Student: The target is ribosomal RNA small subunit methyltransferase D from Idiomarinaceae: MRPTGKRSSHKSTQSTRGSQASATKPARGAGHIRIIGGRWRGRKLPVPDLPGLRPTTDRVKETVFNWLQFEVHDKRVLDAFAGTGSLGFEALSRGARSVTFVEKARSAAAQLTANVHTLNAQANTHVCHQDALEYLAHTSETFDLVLLDPPFEHGFLSTAIEHLKLRNLVVPDGWIYLESESSLTVVAPENWRLHREKKMGQVICRLYQVMH

The starting design is a 76-residue minibinder: MYPAFDAFSPEEKELFLAKLAYIARKHPGFGPADQVWAFYMFGDYLAANGGDREEVILEDIEAFFDALDEHLEHHQ

Computed backbone of the complex, before any changes:
């Protein structure tokens, strides 16, 4: 193995120097997401500049995937409110068997697909251009890990939890990650054990395990 | 951020490879792709569990593979 003399990525302070691009260029504001661990550590992926698109911070990703550690390896993962795909791509980088991305915004879904091609990860991914709650209501798939990072508005999270419980979409001993605004009280099913919880600024990160 | 395998001491390299071979022998579903994954995962493990230490120590390698072995036993 040759030492790659300079694999260190340049730190984030310069990445905001966007170029003056044409009207179709989505480079400003959103910029990119960064994969922080796994096989694509340090890799940057473009994301669209869309209202309400909130990229998961590097700190949140680090926390969540430190909690999960080996639990991602060779697992079927759902990124139900995919957005930029920050969580789903991180899971894929850390060895998930497959990641299903569900995203209702056309441009975000198109960018997810483009990023999948950039990583040459087509065999391990499925991008569903669909409403997340509709997907959860009708999917025939089950998952080992579900990532729920809905927009911070009312009702989405509780409805998603209800679908996951009633349709048994998460296998026994499977995991559910929930991200919500810090003021939200989450009512989880009785058979979901709260494994980890951490307030990180304006969000609370929670990891549950399905007990059967 | 965390040291690549090339930066390990000779003793650390030897222990890591010996532990990897043990895991691969003990767990038949742990094939060549999983062995590559383990190299990446060790770096992430150190970032999560190494505290403020700046260098790998033999105990880190032992702890990682003990945790991996336990995990693989639960998933057959």
């Amino acid at each position: 193995m040759r030492p790659t003399g300079k694999r260190s990525s340049h730190k984030s302070t310069q990445s905001t120097r966007g170029s003056q691009a044409s009207a179709t260029k989505p480079a400003r504001g959103a910029g990119h997401i960064r994969i922080i661990g796994g096989r694509w550590r340090g890799r940057k992926l473009p994301v669209p500049d869309l209202p309400g698109l909130r990229p998961t911070t590097d700190r949140v990703k680090e926390t969540v995937f430190n909690w999960l550690q080996f639990e991602v390896h060779d697992k079927r993962v759902l990124d139900a409110f995919a957005g930029t795909g920050s969580l789903g791509f991180e899971a894929l980088s850390r060895g998930a068997r497959s990641v299903t991305f569900v995203e209702k915004a056309r441009s975000a879904a198109a960018q997810l697909t483009a990023n999948v091609h950039t990583l040459n990860a087509q065999a391990n991914t499925h991008v569903c251009h669909q409403d997340a709650l509709e997907y959860l209501a009708h999917t025939s798939e089950t998952f080992d890990l579900v990532l729920l990072d809905p927009p911070f508005e009312h009702g989405f999270l509780s409805t998603a939890i209800e679908h996951l419980k009633l349709r048994n979409l998460v296998v026994p001993d499977g995991w559910i990650y929930l991200e919500s605004e810090s003021s939200l009280t989450v009512v989880a099913p009785e058979n979901w054990r709260l494994h980890r919880e951490k307030k990180m600024g304006q969000v609370i990160c929670r990891l549950y395990q399905v007990m059967h | 951020m965390y040291p690549a395998f090339d930066a390990f001491s000779p003793e650390e390299k030897e222990l890591f490879l010996a532990k990897l071979a043990y895991i691969a022998r003990k767990h038949p579903g742990f094939g060549p792709a999983d062995q590559v994954w383990a190299f990446y995962m060790f770096g992430d493990y150190l970032a999560a569990n190494g505290g403020d230490r700046e260098e790998v120590i033999l105990e880190d390698i032992e702890a990682f593979f003990d945790a991996l072995d336990e995990h693989l036993e639960h998933h057959q």

Where do they meet?

Tutor: Binder helices 3 and 4 gather around the target's Phe70 and reach its Glu71, His73 and Gly37 to Arg39 loop. All structures and outcomes here are computed predictions, not measurements.

Student: What does Trp37Tyr do in binder helix 3?

Tutor: Trp37 lies against target Phe70 and His73 and hydrogen-bonds to the Arg94 backbone. Predicted binding is about the same, so the parent stays. Tyrosine hydrogen-bonds to target Arg39 and touches His73 and Gly95, suggesting another aromatic ring can serve.

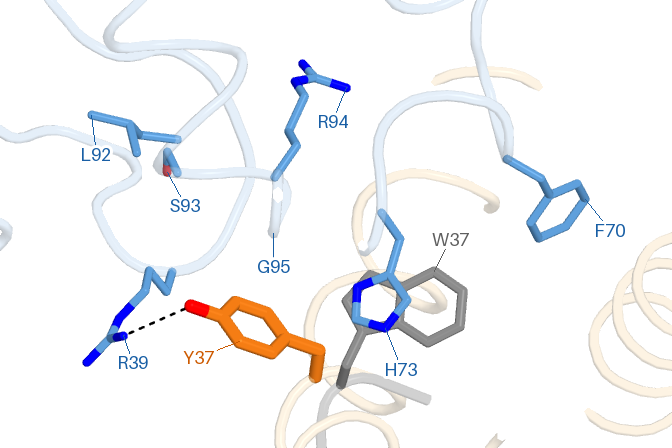
Trp37Tyr, with the old side chain gray, the new one orange, and target residues including Arg39, Phe70 and His73 blue. Only one of the repeated predictions is pictured each time, with dashes for its possible hydrogen bonds; the text follows the consensus of the predictions, so the two can differ.

Student: And His75Tyr, in helix 4?

Tutor: His75 only grazes target Glu71 and Lys75. The design comes out level in the prediction and is set aside. Tyrosine rests against Lys75, apparently adding little.

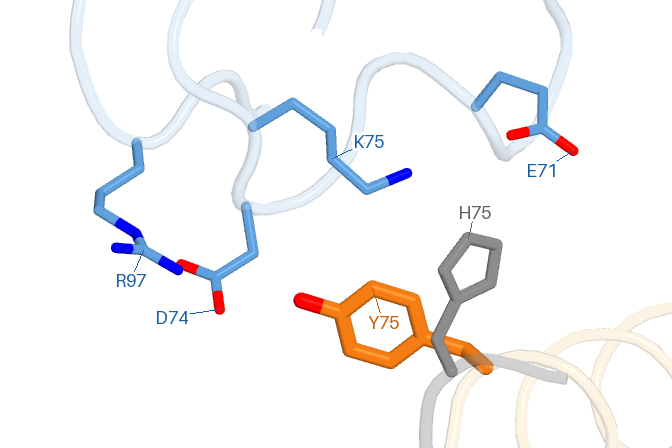
His75Tyr near target Glu71 and Lys75.

Student: What about Glu14Arg, in helix 2?

Tutor: Glu14 has no lasting target contact. Reversing its charge leaves predicted binding much the same. Arginine finds no partner either, and the parent stays.

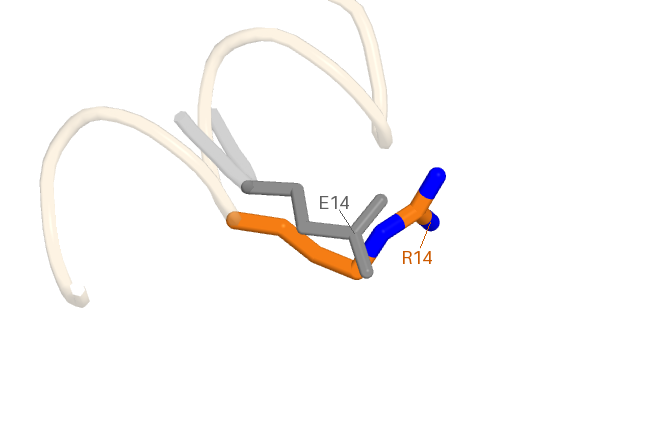
Glu14Arg, with no target residue close enough to draw.

Student: How does Phe8Leu fare?

Tutor: Phe8 sits in a loop without a regular target partner. Predicted binding is far stronger, and this becomes the parent. Leucine has no partner either, but the binder shifts, moving its Trp37 off target Phe70 and against Arg39, Ser93 and Arg94. The effect may be indirect, through the binder's own packing.

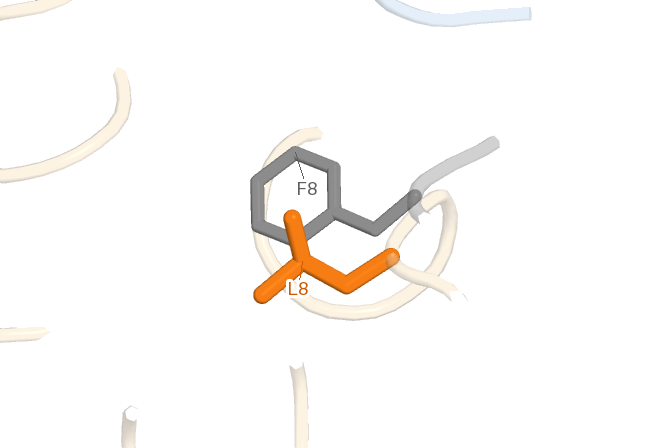
Phe8Leu, with no target residue in range.

Student: With Leu8 in place, what does Trp37Gln do?

Tutor: Trp37 now touches target Arg39, His73 and Ser93 through Gly95. The change is expected to hurt. Glutamine keeps His73 and hydrogen-bonds to the Arg94 backbone, but probably covers too little surface to replace a ring.

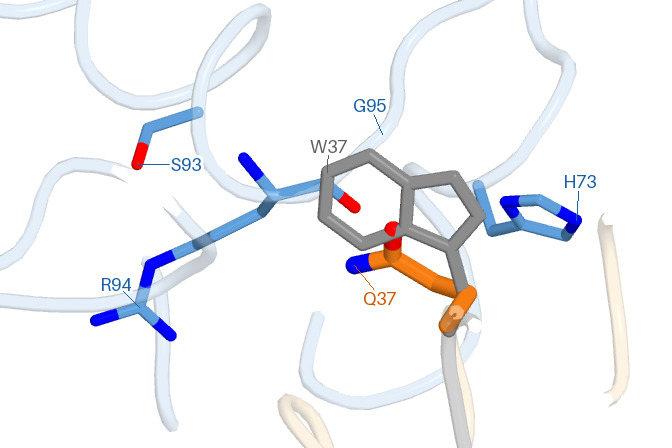
Trp37Gln near target His73 and Arg94, with the old binder laid onto the new pose.

Student: And His71Phe, in helix 4?

Tutor: His71 touches target Phe70 and Glu71, hydrogen-bonding to Glu71 and the Phe70 backbone. This design is predicted to bind worse. Phenylalanine touches both residues, but its ring cannot form those bonds, which likely explains the loss.

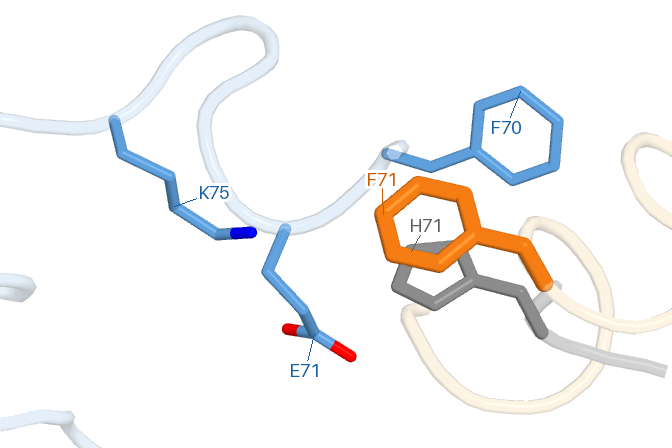
His71Phe beside target Phe70 and Glu71.

Student: What happens with Glu55Tyr?

Tutor: Glu55, in a loop, holds no steady contact with the target. The prediction hardly moves, so the parent stays. Tyrosine also fails to engage the target.

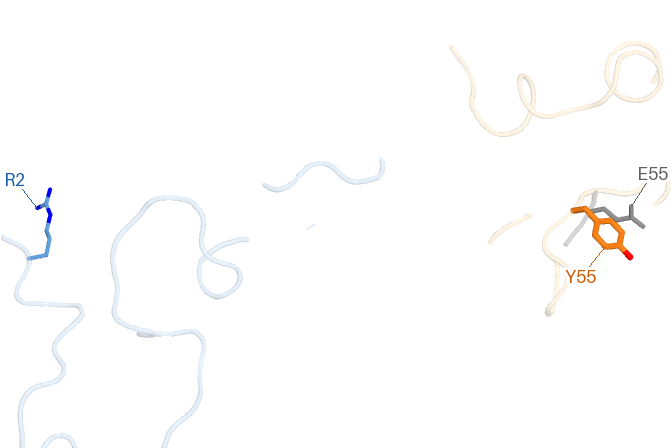
Glu55Tyr with target Arg2.

Student: And Trp37Ala?

Tutor: The parent's tryptophan spans target Arg39, His73 and Ser93 through Gly95. Predicted binding is far weaker. Alanine reaches only His73, and the shifted binder loses other contacts, including its Asp44 salt bridge to target Arg94. With tyrosine tolerated and glutamine costly, this position seems to need a broad aromatic surface.

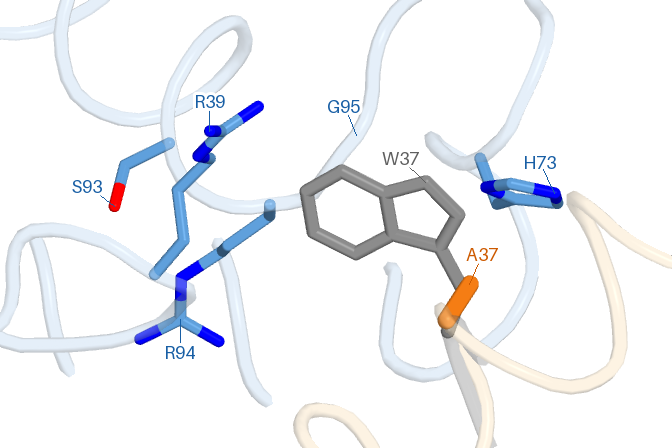
Trp37Ala with target Arg39, His73 and Arg94.

Student: What about Trp37Gln+His75Tyr?

Tutor: Trp37 covers that same patch, while His75 brushes target Glu71 and Lys75. The pair comes out far behind in the prediction. Gln37 touches target His73 and Gly95, and Tyr75 hydrogen-bonds to Glu71. Losing tryptophan probably contributes, but the contacts don't explain why the pair fares worse than Trp37Gln alone.

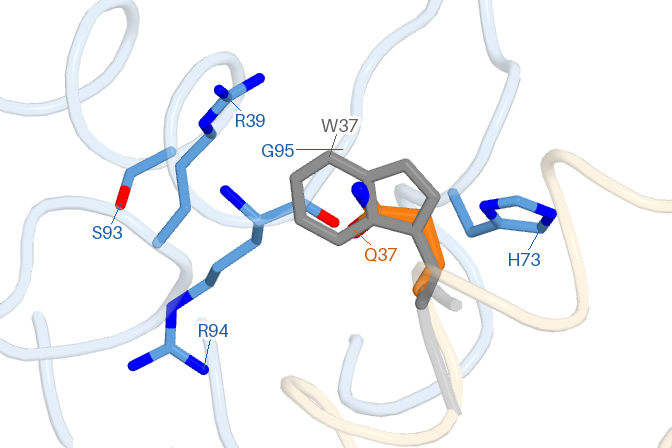
Trp37Gln from the paired change, near target His73 and Gly95.

Student: How about Gly51Ile+Arg53Glu?

Tutor: Neither loop residue has a steady target partner in the parent. Together the changes are predicted to boost binding, and both join Leu8 in the new parent. Ile51 leans on target Arg2, and Glu53 forms a salt bridge with target Arg41. Swapping a positive charge for a negative one near arginine plausibly helps, but neither change can be credited separately.

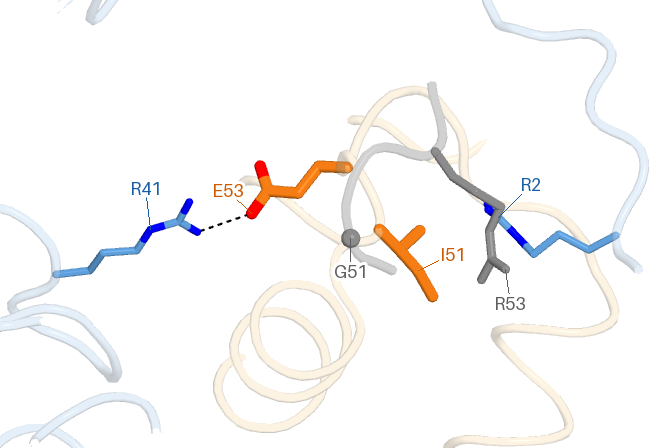
Gly51Ile+Arg53Glu with target Arg2 and Arg41, the old binder laid onto the new pose.

Student: What does Ala48Gln+Ile57Thr do?

Tutor: Ala48, in helix 3, touches target Asn66, while loop residue Ile57 has no lasting target contact. The pair is predicted to diminish binding. The pose shifts, though Gln48 still meets Asn66 and Thr57 gains nothing. The contacts don't reveal which change is responsible.

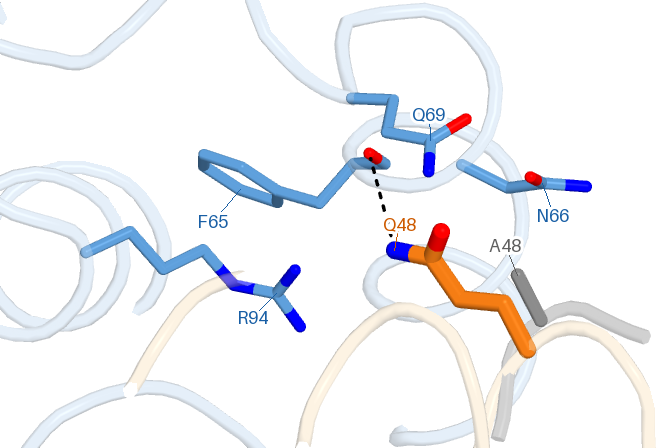
Ala48Gln near target Asn66 and Gln69.

Student: And His27Tyr?

Tutor: His27 lies in a loop off the interface. Predicted binding is essentially unchanged, and the parent stays. Tyrosine likewise remains clear of the target.

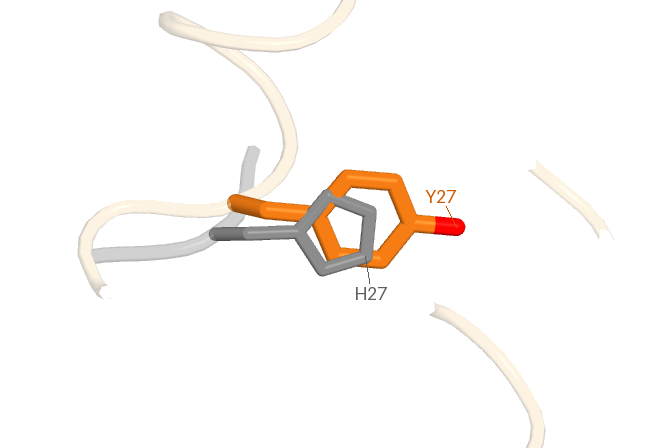
His27Tyr, with no target residue near enough to show.

Student: What about Met41Arg, in helix 3?

Tutor: Met41 rests against target Phe70 and His73. This design is predicted to bind far worse. Arginine touches target Gln69 and Phe70 but brings its positive charge close to Arg94, so repulsion is a likely cause.

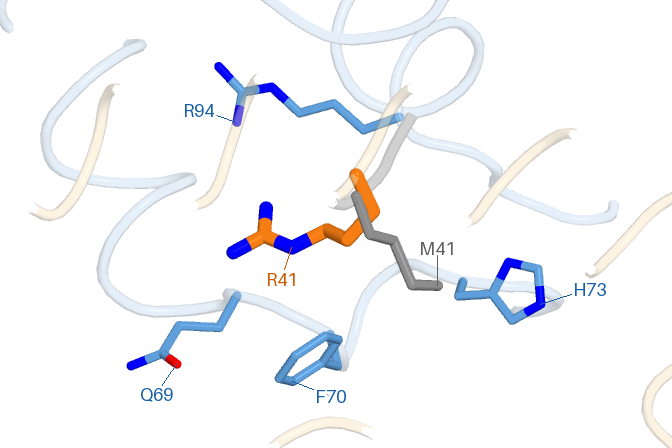
Met41Arg among target Gln69, Phe70, His73 and Arg94.

Student: How does Leu8Phe fare in this parent?

Tutor: Leu8 still has no regular target partner. Restoring phenylalanine is expected to hurt, so leucine stays. The pose shifts without Phe8 gaining a contact, again suggesting an indirect effect.

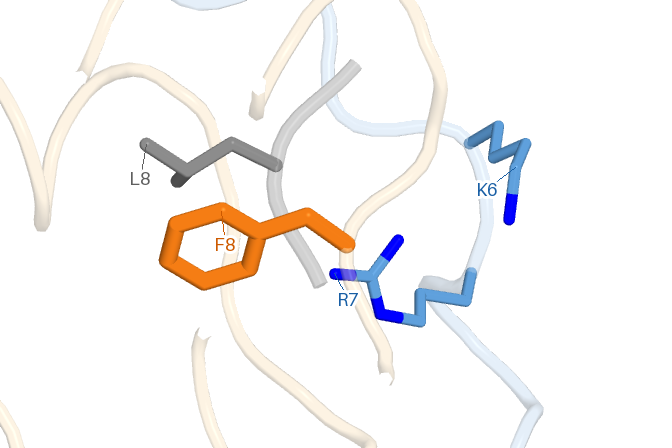
Leu8Phe with target Lys6 and Arg7.

Student: And next door, Ser9Thr?

Tutor: Ser9 makes no persistent target contact. The prediction is about even, and the change is not kept. Threonine just brushes target Arg2, probably too lightly to matter.

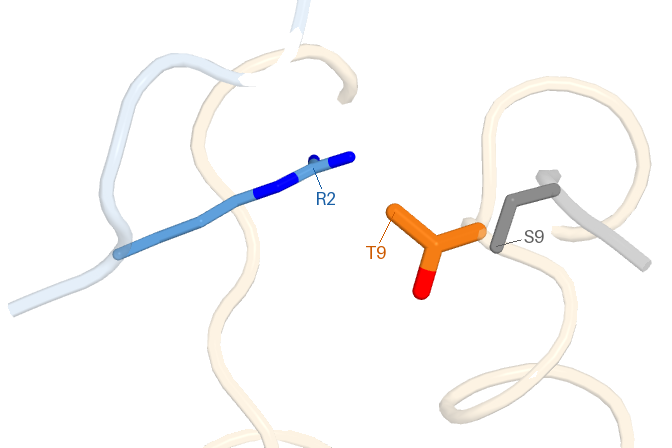
Ser9Thr near target Arg2.

Student: What about Met41Ala?

Tutor: Met41 again starts against target Phe70 and His73. The design comes out ahead in the prediction and becomes the parent. Alanine scarcely reaches Phe70, while binder Trp37 regains that ring and hydrogen-bonds to His73 and the Arg94 backbone. A small, neutral residue may give tryptophan room without arginine's repulsion. Trp37 gains those same contacts with His71Phe, though, so they cannot be the whole explanation.

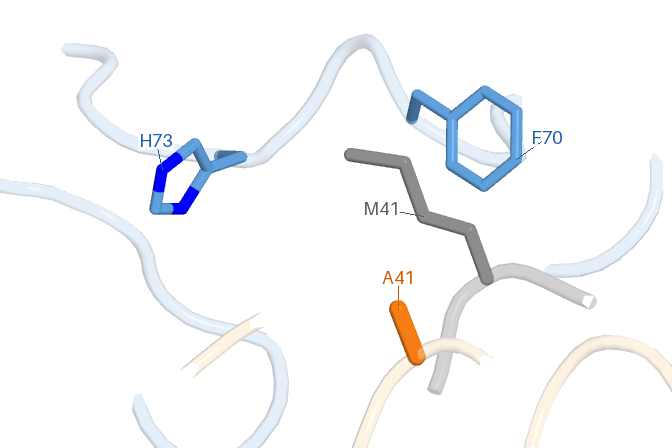
Met41Ala beside target Phe70 and His73.

Student: And Phe64His, in helix 4?

Tutor: Phe64 lies against target Phe70. Predicted binding is weaker. Histidine keeps that contact in a shifted pose, but its smaller, more polar ring probably suits the hydrophobic partner less well.

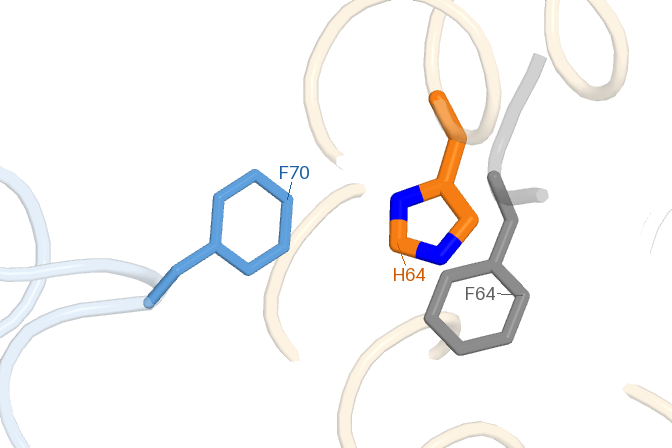
Phe64His beside target Phe70.

Student: Which design is best overall?

Tutor: Phe8Leu+Met41Ala+Gly51Ile+Arg53Glu, which has a confidently modelled interface and is predicted to bind far better than the start: MYPAFDALSPEEKELFLAKLAYIARKHPGFGPADQVWAFYAFGDYLAANGIDEEEVILEDIEAFFDALDEHLEHHQ

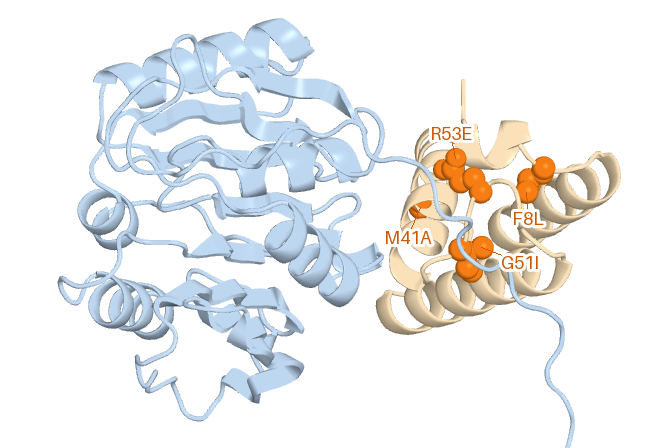
The final complex, with the target pale blue, the binder pale orange, and side chains that differ from the start as orange spheres.

Student: So what does this target want from a binder?

Tutor: The predictions favor hydrophobic side chains around target Phe70, supplied by binder Trp37, Phe64, Ala67 and Leu68. They prefer a large aromatic at position 37, a small neutral residue at 41, a ring that can hydrogen-bond at 71, and leucine over phenylalanine at 8, outside the interface.

Polar contacts surround that center in the final model. Binder Asp34 hydrogen-bonds to target His73, binder Asp44 to the target's Gly38 backbone, and binder His71 and His75 to target Glu71. Binder Glu53 and Asp60 form salt bridges with target Arg41 and Arg7, respectively.

The predictions argue against removing the ring at 37, placing a positive charge at 41, making 64 more polar, or giving up hydrogen bonding at 71.